Interviewer: The target is the bacterial restriction alleviation protein Lar, or one domain of it: MDITEEIELHDCPICAGAGLIEEEDHGYYVACLDCGSYTGTVGYKDEDGRKQAAERAAMLWNTGKVINSAPGE

The starting nanobody is: QVQLVESGGGLVQAGGSLRLSCAASGSISDINNEGWYRQAPGKERELVAAIYRNGNTNYADSVKGRFTISRDNAKNTVYLQMNSLKPEDTAVYYCNFSSFSIYGGRLYKYNYWGKGTPVTVSS

Structure prediction before any mutation:
Amino acid sequence: MDITEEIELHDCPICAGAGLIEEEDHGYYVACLDCGSYTGTVGYKDEDGRKQAAERAAMLWNTGKVINSAPGE
Amino acid sequence: QVQLVESGGGLVQAGGSLRLSCAASGSISDINNEGWYRQAPGKERELVAAIYRNGNTNYADSVKGRFTISRDNAKNTVYLQMNSLKPEDTAVYYCNFSSFSIYGGRLYKYNYWGKGTPVTVSS
């Protein structure tokens, strides 16, 4: 079961588009599918920390803590 | 390879209007955003208007209500309608097309810039 399916994402803080939680190399981040803005990556060391990392990345997104990838960025 | 060609700039009196166009050619697979930036001499480049893949837009406060960005996806062209022009709108205007992709969880971003079209607004 994908642990991210229960995690709520608000609309993109930049363009109001859809976010997607992504995992790369023992970390999670959220990126906007419409404008490409993204959060910092939240790392984890083992399976016990994995869900918390995804939840933290979602919290960054939901509180507007994104790197803006608007045109020209 | 992507090339952006801007047109529509020039000299206009205050209160006048101009419409800028930016046409993209070449292989563009996933454009997420189009936008217009401007840079006046001695100033930093600033975002003027953006339009996103979902159709939402953003404008700089200084141009809200006067400028309108629009897009023709069939022509890969973005427009900037500039009404009620002021001398402080004088700048070189640049279009930008940007895209991103996610492969294997990794985010890749690409930016394509036009060479700029000068706009001069005289009093």

Where do they meet?

Designer: All structures and outcomes here are computed, with no experimental check. Numbering runs sequentially along each chain, without an antibody scheme. CDR1 and CDR2 meet the target's loops at I14–G17 and L33–G36. CDR3 reaches the strands carrying target E22, E24 and Y29, and joins the framework around the target's tail, S69–E73.

Interviewer: How does S101E/K109E/N111S fare?

Designer: It comes out behind the starting design in the prediction. Originally, K109 hydrogen-bonds to target S69 and N111 to the backbone of target G72, while S101 has no steady contact. The candidate has no reliable pose, so disruption at the tail is only a guess.

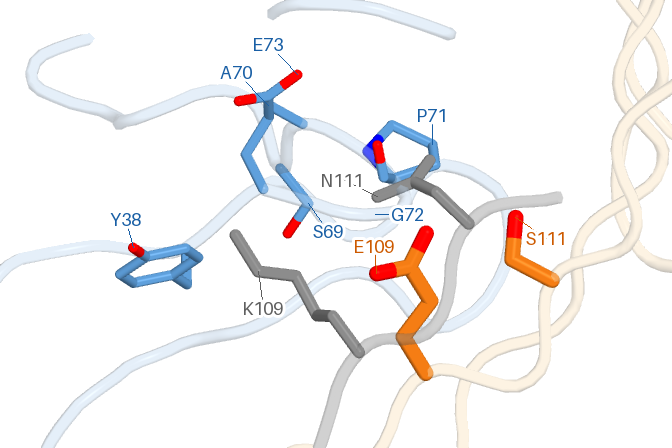
K109E and N111S beside target S69–E73, with old side chains gray, new ones orange and target residues blue. Here and below, any dashes link polar atoms that lie close in one sampled model; the text goes by what most predictions agree on, which may be fewer bonds.

Interviewer: And N33F/R53L/S98D?

Designer: Predicted binding is far weaker. Binder N33 and R53 hydrogen-bond to the target backbone at C35 and L33, which phenylalanine and leucine side chains cannot do. That may matter, though the new arrangement is uncertain.

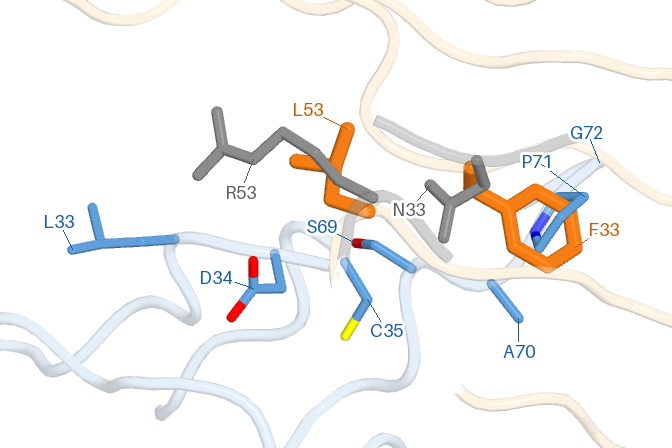
R53L and N33F overlaid on the earlier pose, near target L33–C35 and P71.

Interviewer: What about E34M/F100Y/N111S?

Designer: It is expected to be a weaker binder, with no dependable placement. F100 rests against target L33, C35 and G36, where an added hydroxyl might fit poorly, but its effect cannot be separated from the other substitutions.

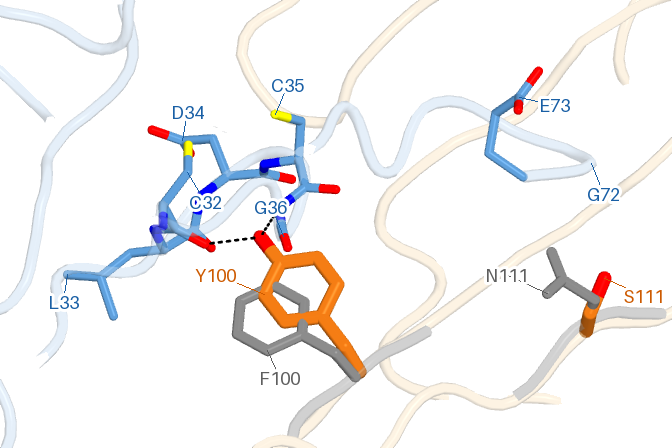
F100Y and N111S with target C32–G36, G72 and E73.

Interviewer: What does N54M/N96L do?

Designer: It is predicted to be harmful. These asparagines hydrogen-bond to the target backbone at C15 and G72. Their hydrophobic replacements lack the amide, a plausible cost, although the candidate's own contacts are unresolved.

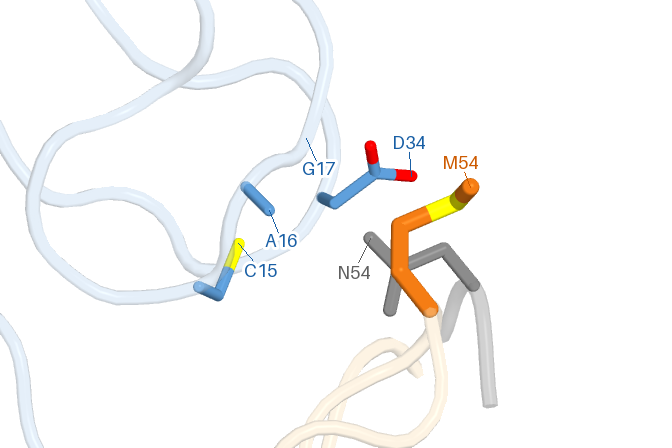
N54M beside target C15–G17 and D34.

Interviewer: And N33D/R53Y/F100W?

Designer: It is predicted to bind more weakly, without a settled pose. All three original residues touch the target's L33–G36 loop. Adding an acid and removing a positive charge near target D34 may be unfavorable, as may the larger ring.

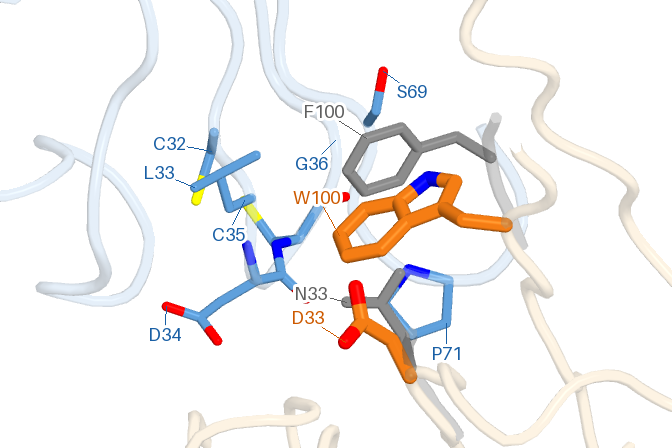
F100W and N33D overlaid on the earlier pose, with target C32–G36 and P71.

Interviewer: How about N32S/Y103L/N111S?

Designer: It comes out ahead in the prediction and becomes the current lead. Where N32 only grazes the target, S32 hydrogen-bonds to the backbone of target L33 and sits against D34, perhaps because a shorter polar side chain fits more closely. Binder N33 moves its hydrogen bond from target C35 to the D34 backbone, and binder Y52 and N54 gain contacts with D34 too. Position 111 loses its bond to target G72, and 103 has no steady contact either way. No substitution can be credited alone.

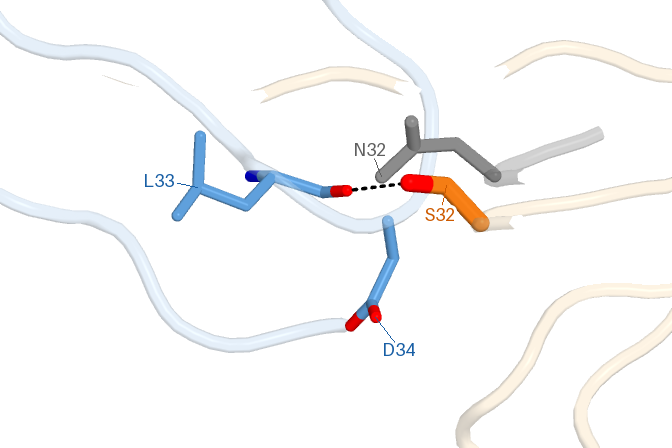
N32S beside target L33 and D34.

Interviewer: What happens with S98R/S101E on that lead?

Designer: Predicted binding is weaker. The serines only brush target P71 and L33, respectively, and the candidate cannot be placed reliably, so the contacts do not explain the loss.

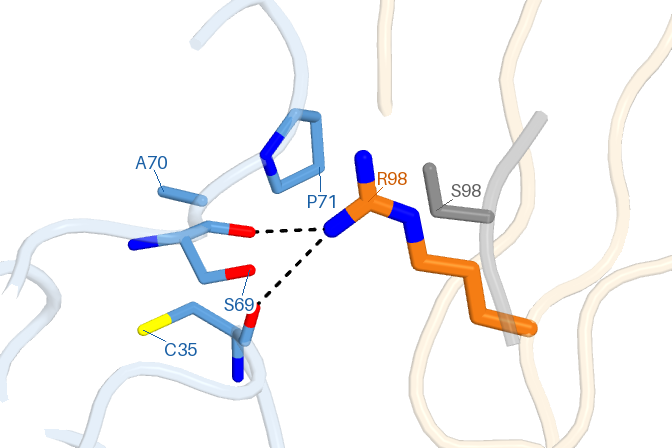
S98R with target C35 and S69–P71.

Interviewer: And N56S/S101E?

Designer: The pair is predicted to be harmless, with about the same binding, so the lead stays. S56 preserves the hydrogen bond to the backbone of target C15, and E101 still only skims target L33. Elsewhere, binder N58 gains a bond to target I14, while binder Y52 and N54 lose contact with target D34.

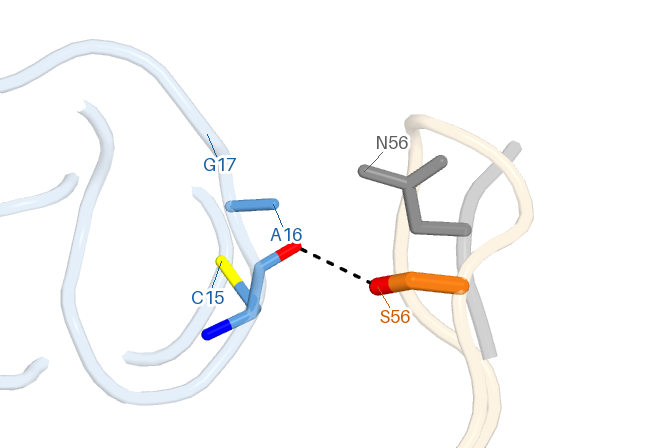
N56S beside target C15–G17.

Interviewer: What about S32L/G105S?

Designer: It falls far behind in the prediction and has no clear pose. Leucine cannot supply serine's hydroxyl near target L33. G105 makes a backbone hydrogen bond to target Y29, possibly in a conformation that favors glycine.

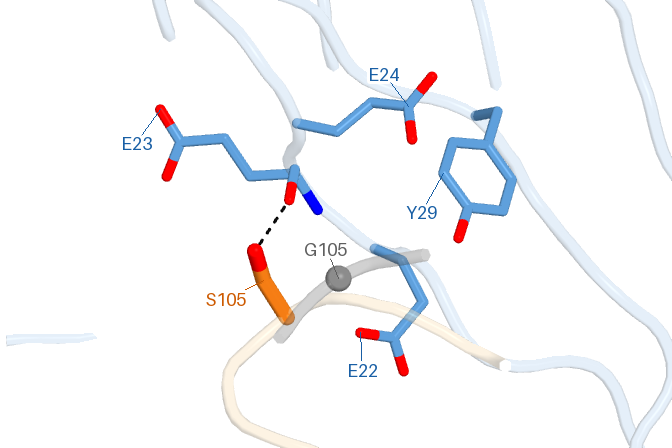
G105S with target E22–E24 and Y29.

Interviewer: How does N56S/S98R/S101E compare?

Designer: It is expected to be a far weaker binder. Since N56S/S101E is neutral, this points to S98R in this background. There is no trustworthy pose, but the arginine might repel binder K109, which also lies by the target's tail.

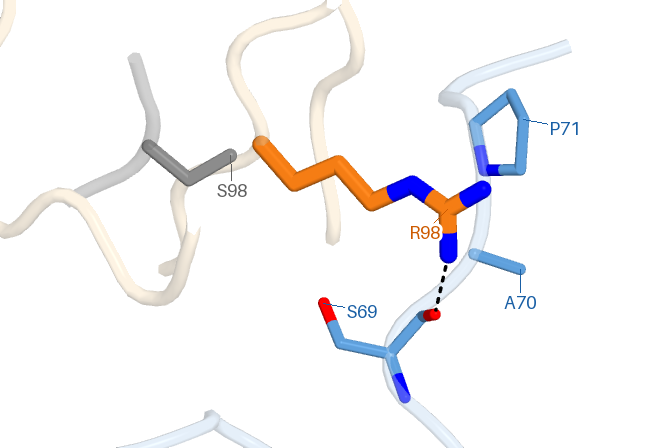
S98R beside target S69–P71.

Interviewer: And N56S/S98R/K109E?

Designer: It is predicted to bind more tightly and becomes the current lead. R98 hydrogen-bonds to the backbone of target S69, E109 to that of target G72, and both press against target P71, where their predecessors make only glancing contact. S111 now bonds to target G72 too, and S56 keeps the bond to target C15. S98R and K109E have each appeared separately in losing candidates, which suggests that their opposite charges work as a pair.

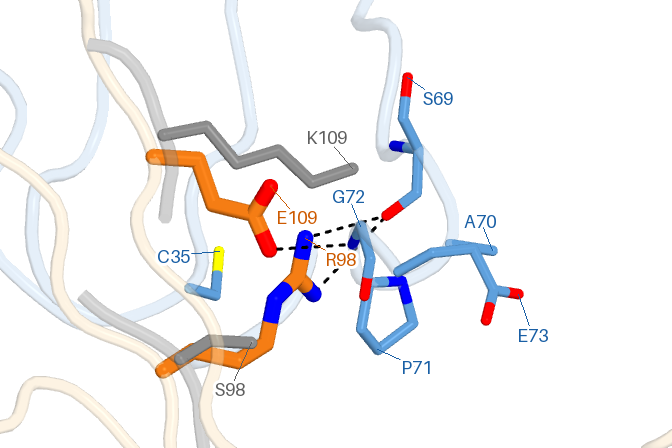
K109E and S98R with target C35 and S69–E73.

Interviewer: What does S56N/I102W do?

Designer: Predicted binding is far weaker. I102 nestles against target E22 and L33, where tryptophan may be too bulky. Asparagine at 56 already bonds to target C15 in earlier leads, making I102W the likelier cause, though no firm pose confirms it.

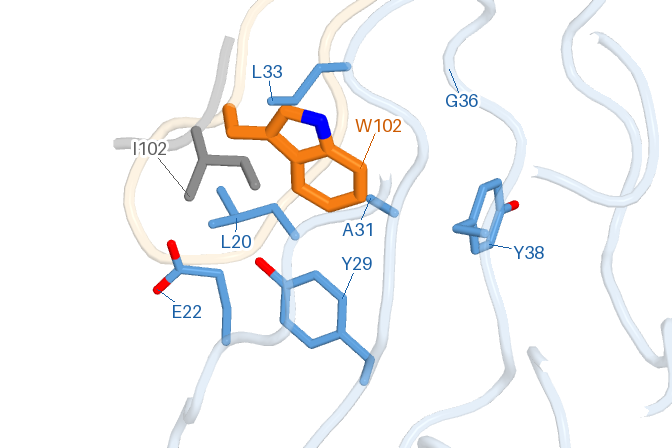
I102W among target L20, E22, Y29, L33 and Y38.

Interviewer: And S32A/N58G/G105D?

Designer: It is predicted to be very harmful, and its placement is uncertain. It removes the side chains that bond to the target backbone at L33 and I14. It also replaces the glycine by target Y29 with an acid, which target E22 and E24 could repel.

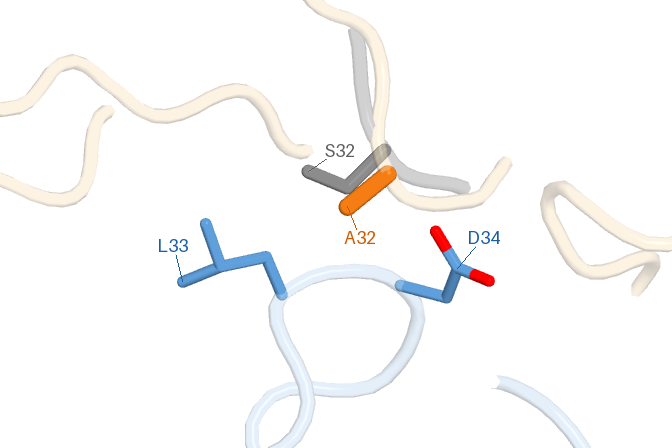
S32A overlaid on the earlier pose, beside target L33 and D34.

Interviewer: How about Y52N/R98K/E109G?

Designer: It comes out far behind in the prediction. The aromatic ring against target C15 and C35 goes, and both charged partners on the target's tail change. Without a reliable structure, either loss could be responsible.

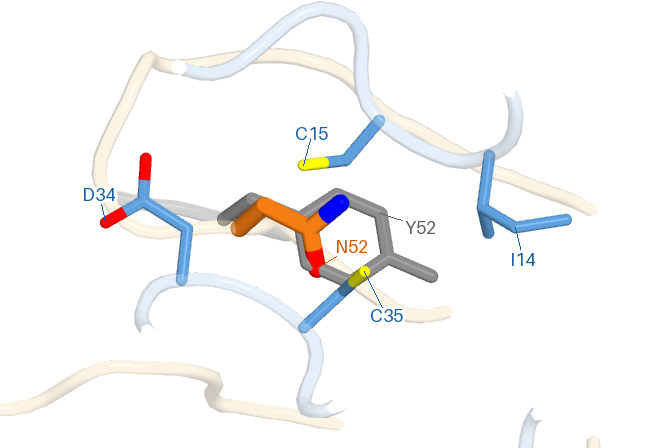
Y52N overlaid on the earlier pose, with target I14, C15, D34 and C35.

Interviewer: What about N33D/L107F?

Designer: It is predicted to bind far more weakly, with no settled arrangement. Binder N33 bonds to the backbone of target D34, so aspartate may bring like charges together. L107 bonds through its backbone to target Y29 and leans on target Y38, where a rigid ring might fit less well.

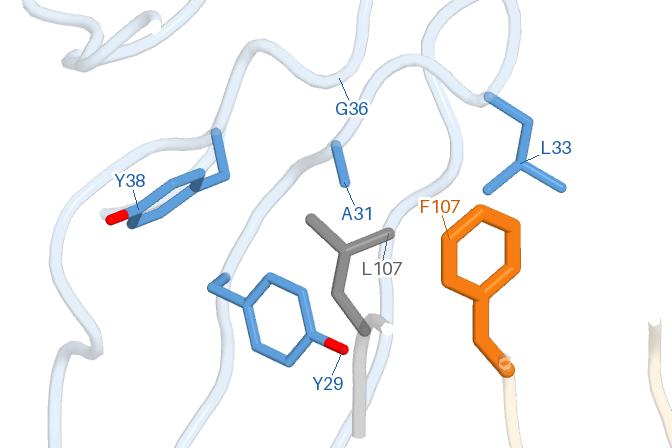
L107F overlaid on the earlier pose, near target Y29, A31 and Y38.

Interviewer: And S101E/Y108E?

Designer: It is expected to be a stronger binder and becomes the current lead. Position 101 still only brushes target L33, and 108 has no steady target contact before or after. Binder L107 gains packing against target A31. The glutamates might influence the shape of CDR3, but their contacts do not explain the gain.

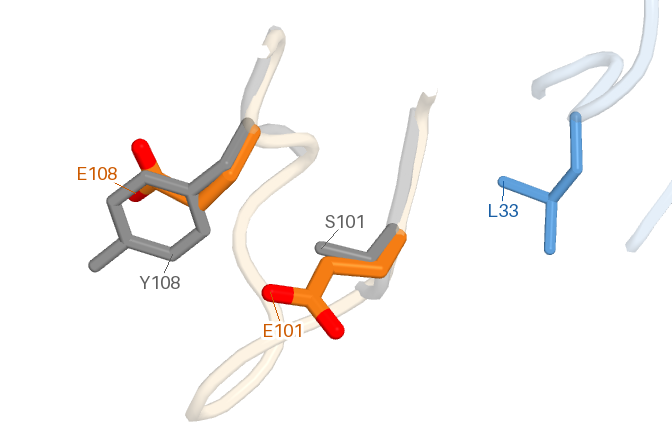
S101E and Y108E with target L33.

Interviewer: How does N54K/F100M/G104T fare?

Designer: Predicted binding is far weaker. It replaces the amide bonded to target C15, the ring against target L33, C35 and G36, and a flexible glycine near target E24. With the pose unresolved, any of these could matter.

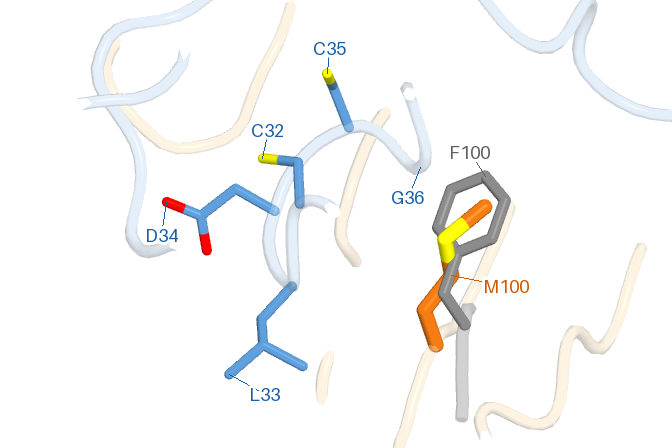
F100M beside target C32–G36.

Interviewer: And S56L/R106S?

Designer: It lands far behind in the prediction. L56 rests on target A16 but gives up the hydrogen bond to target C15. S106 hydrogen-bonds to target E24, replacing arginine's salt bridge and packing. Both positions still touch the target, apparently with less suitable chemistry.

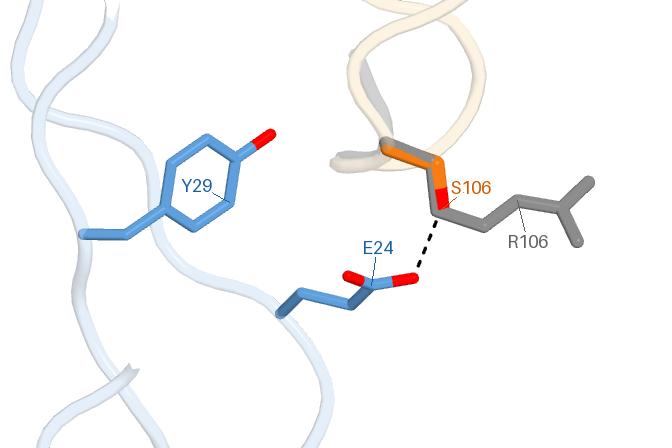
R106S with target E24 and Y29.

Interviewer: What does D30N/S56N/R98S do?

Designer: It is predicted to be very harmful. D30 has no steady contact, and N56 is tolerated earlier, so suspicion falls on losing R98's hold on target S69 and P71. That fits the proposed pairing with binder E109, although this candidate has no dependable pose.

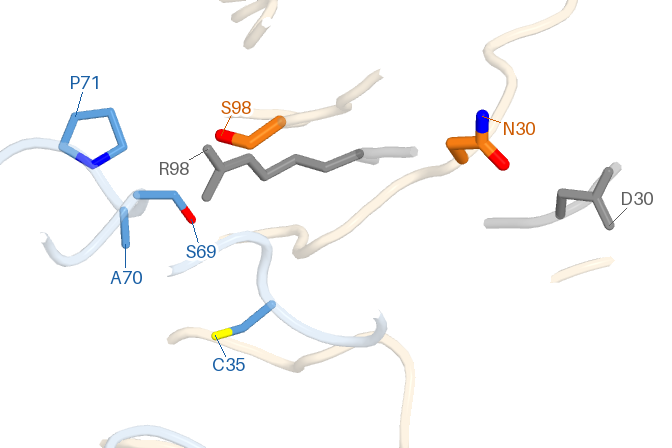
R98S and D30N with target C35 and S69–P71.

Interviewer: Which design is best overall?

Designer: The lead carrying N32S/N56S/S98R/S101E/Y103L/Y108E/K109E/N111S. It is predicted to bind far more tightly than the start, with a confidently modelled interface. Its sequence is: QVQLVESGGGLVQAGGSLRLSCAASGSISDISNEGWYRQAPGKERELVAAIYRNGSTNYADSVKGRFTISRDNAKNTVYLQMNSLKPEDTAVYYCNFRSFEILGGRLEEYSYWGKGTPVTVSS

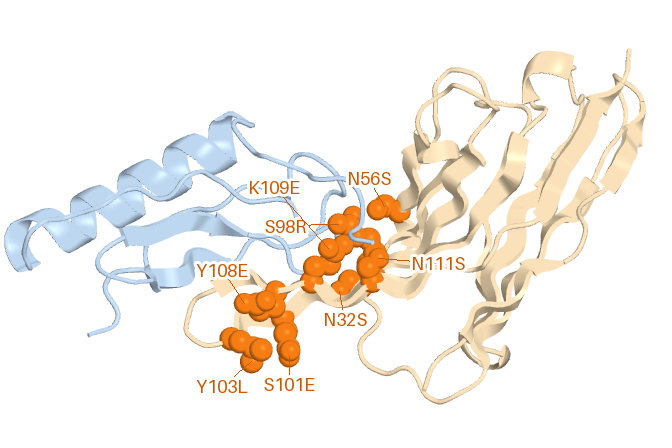
The whole final complex, with the target pale blue, the binder pale orange and side chains that differ from the start as orange spheres.

Interviewer: What does this target want from a binder?

Designer: The predictions favor small polar side chains that hydrogen-bond to its loop backbones: binder S32 and N33 at target L33 and D34, and binder N54, S56 and N58 at target C15 and I14. Binder Y52, F100, I102 and L107 supply hydrophobic packing, while the backbones of binder G105 and L107 bond to target Y29. Arginines at 53 and 106 form salt bridges with target D34 and E24. At the target's tail, the predictions favor binder R98 and E109 together, supported by Y37, N96, S111 and W113.

They disfavor candidates that make the polar contacts hydrophobic, enlarge the packing residues, replace binder G105, put an acid at binder position 33, or carry only one of R98 and E109. Those substitutions come in groups, so each warning is an inference.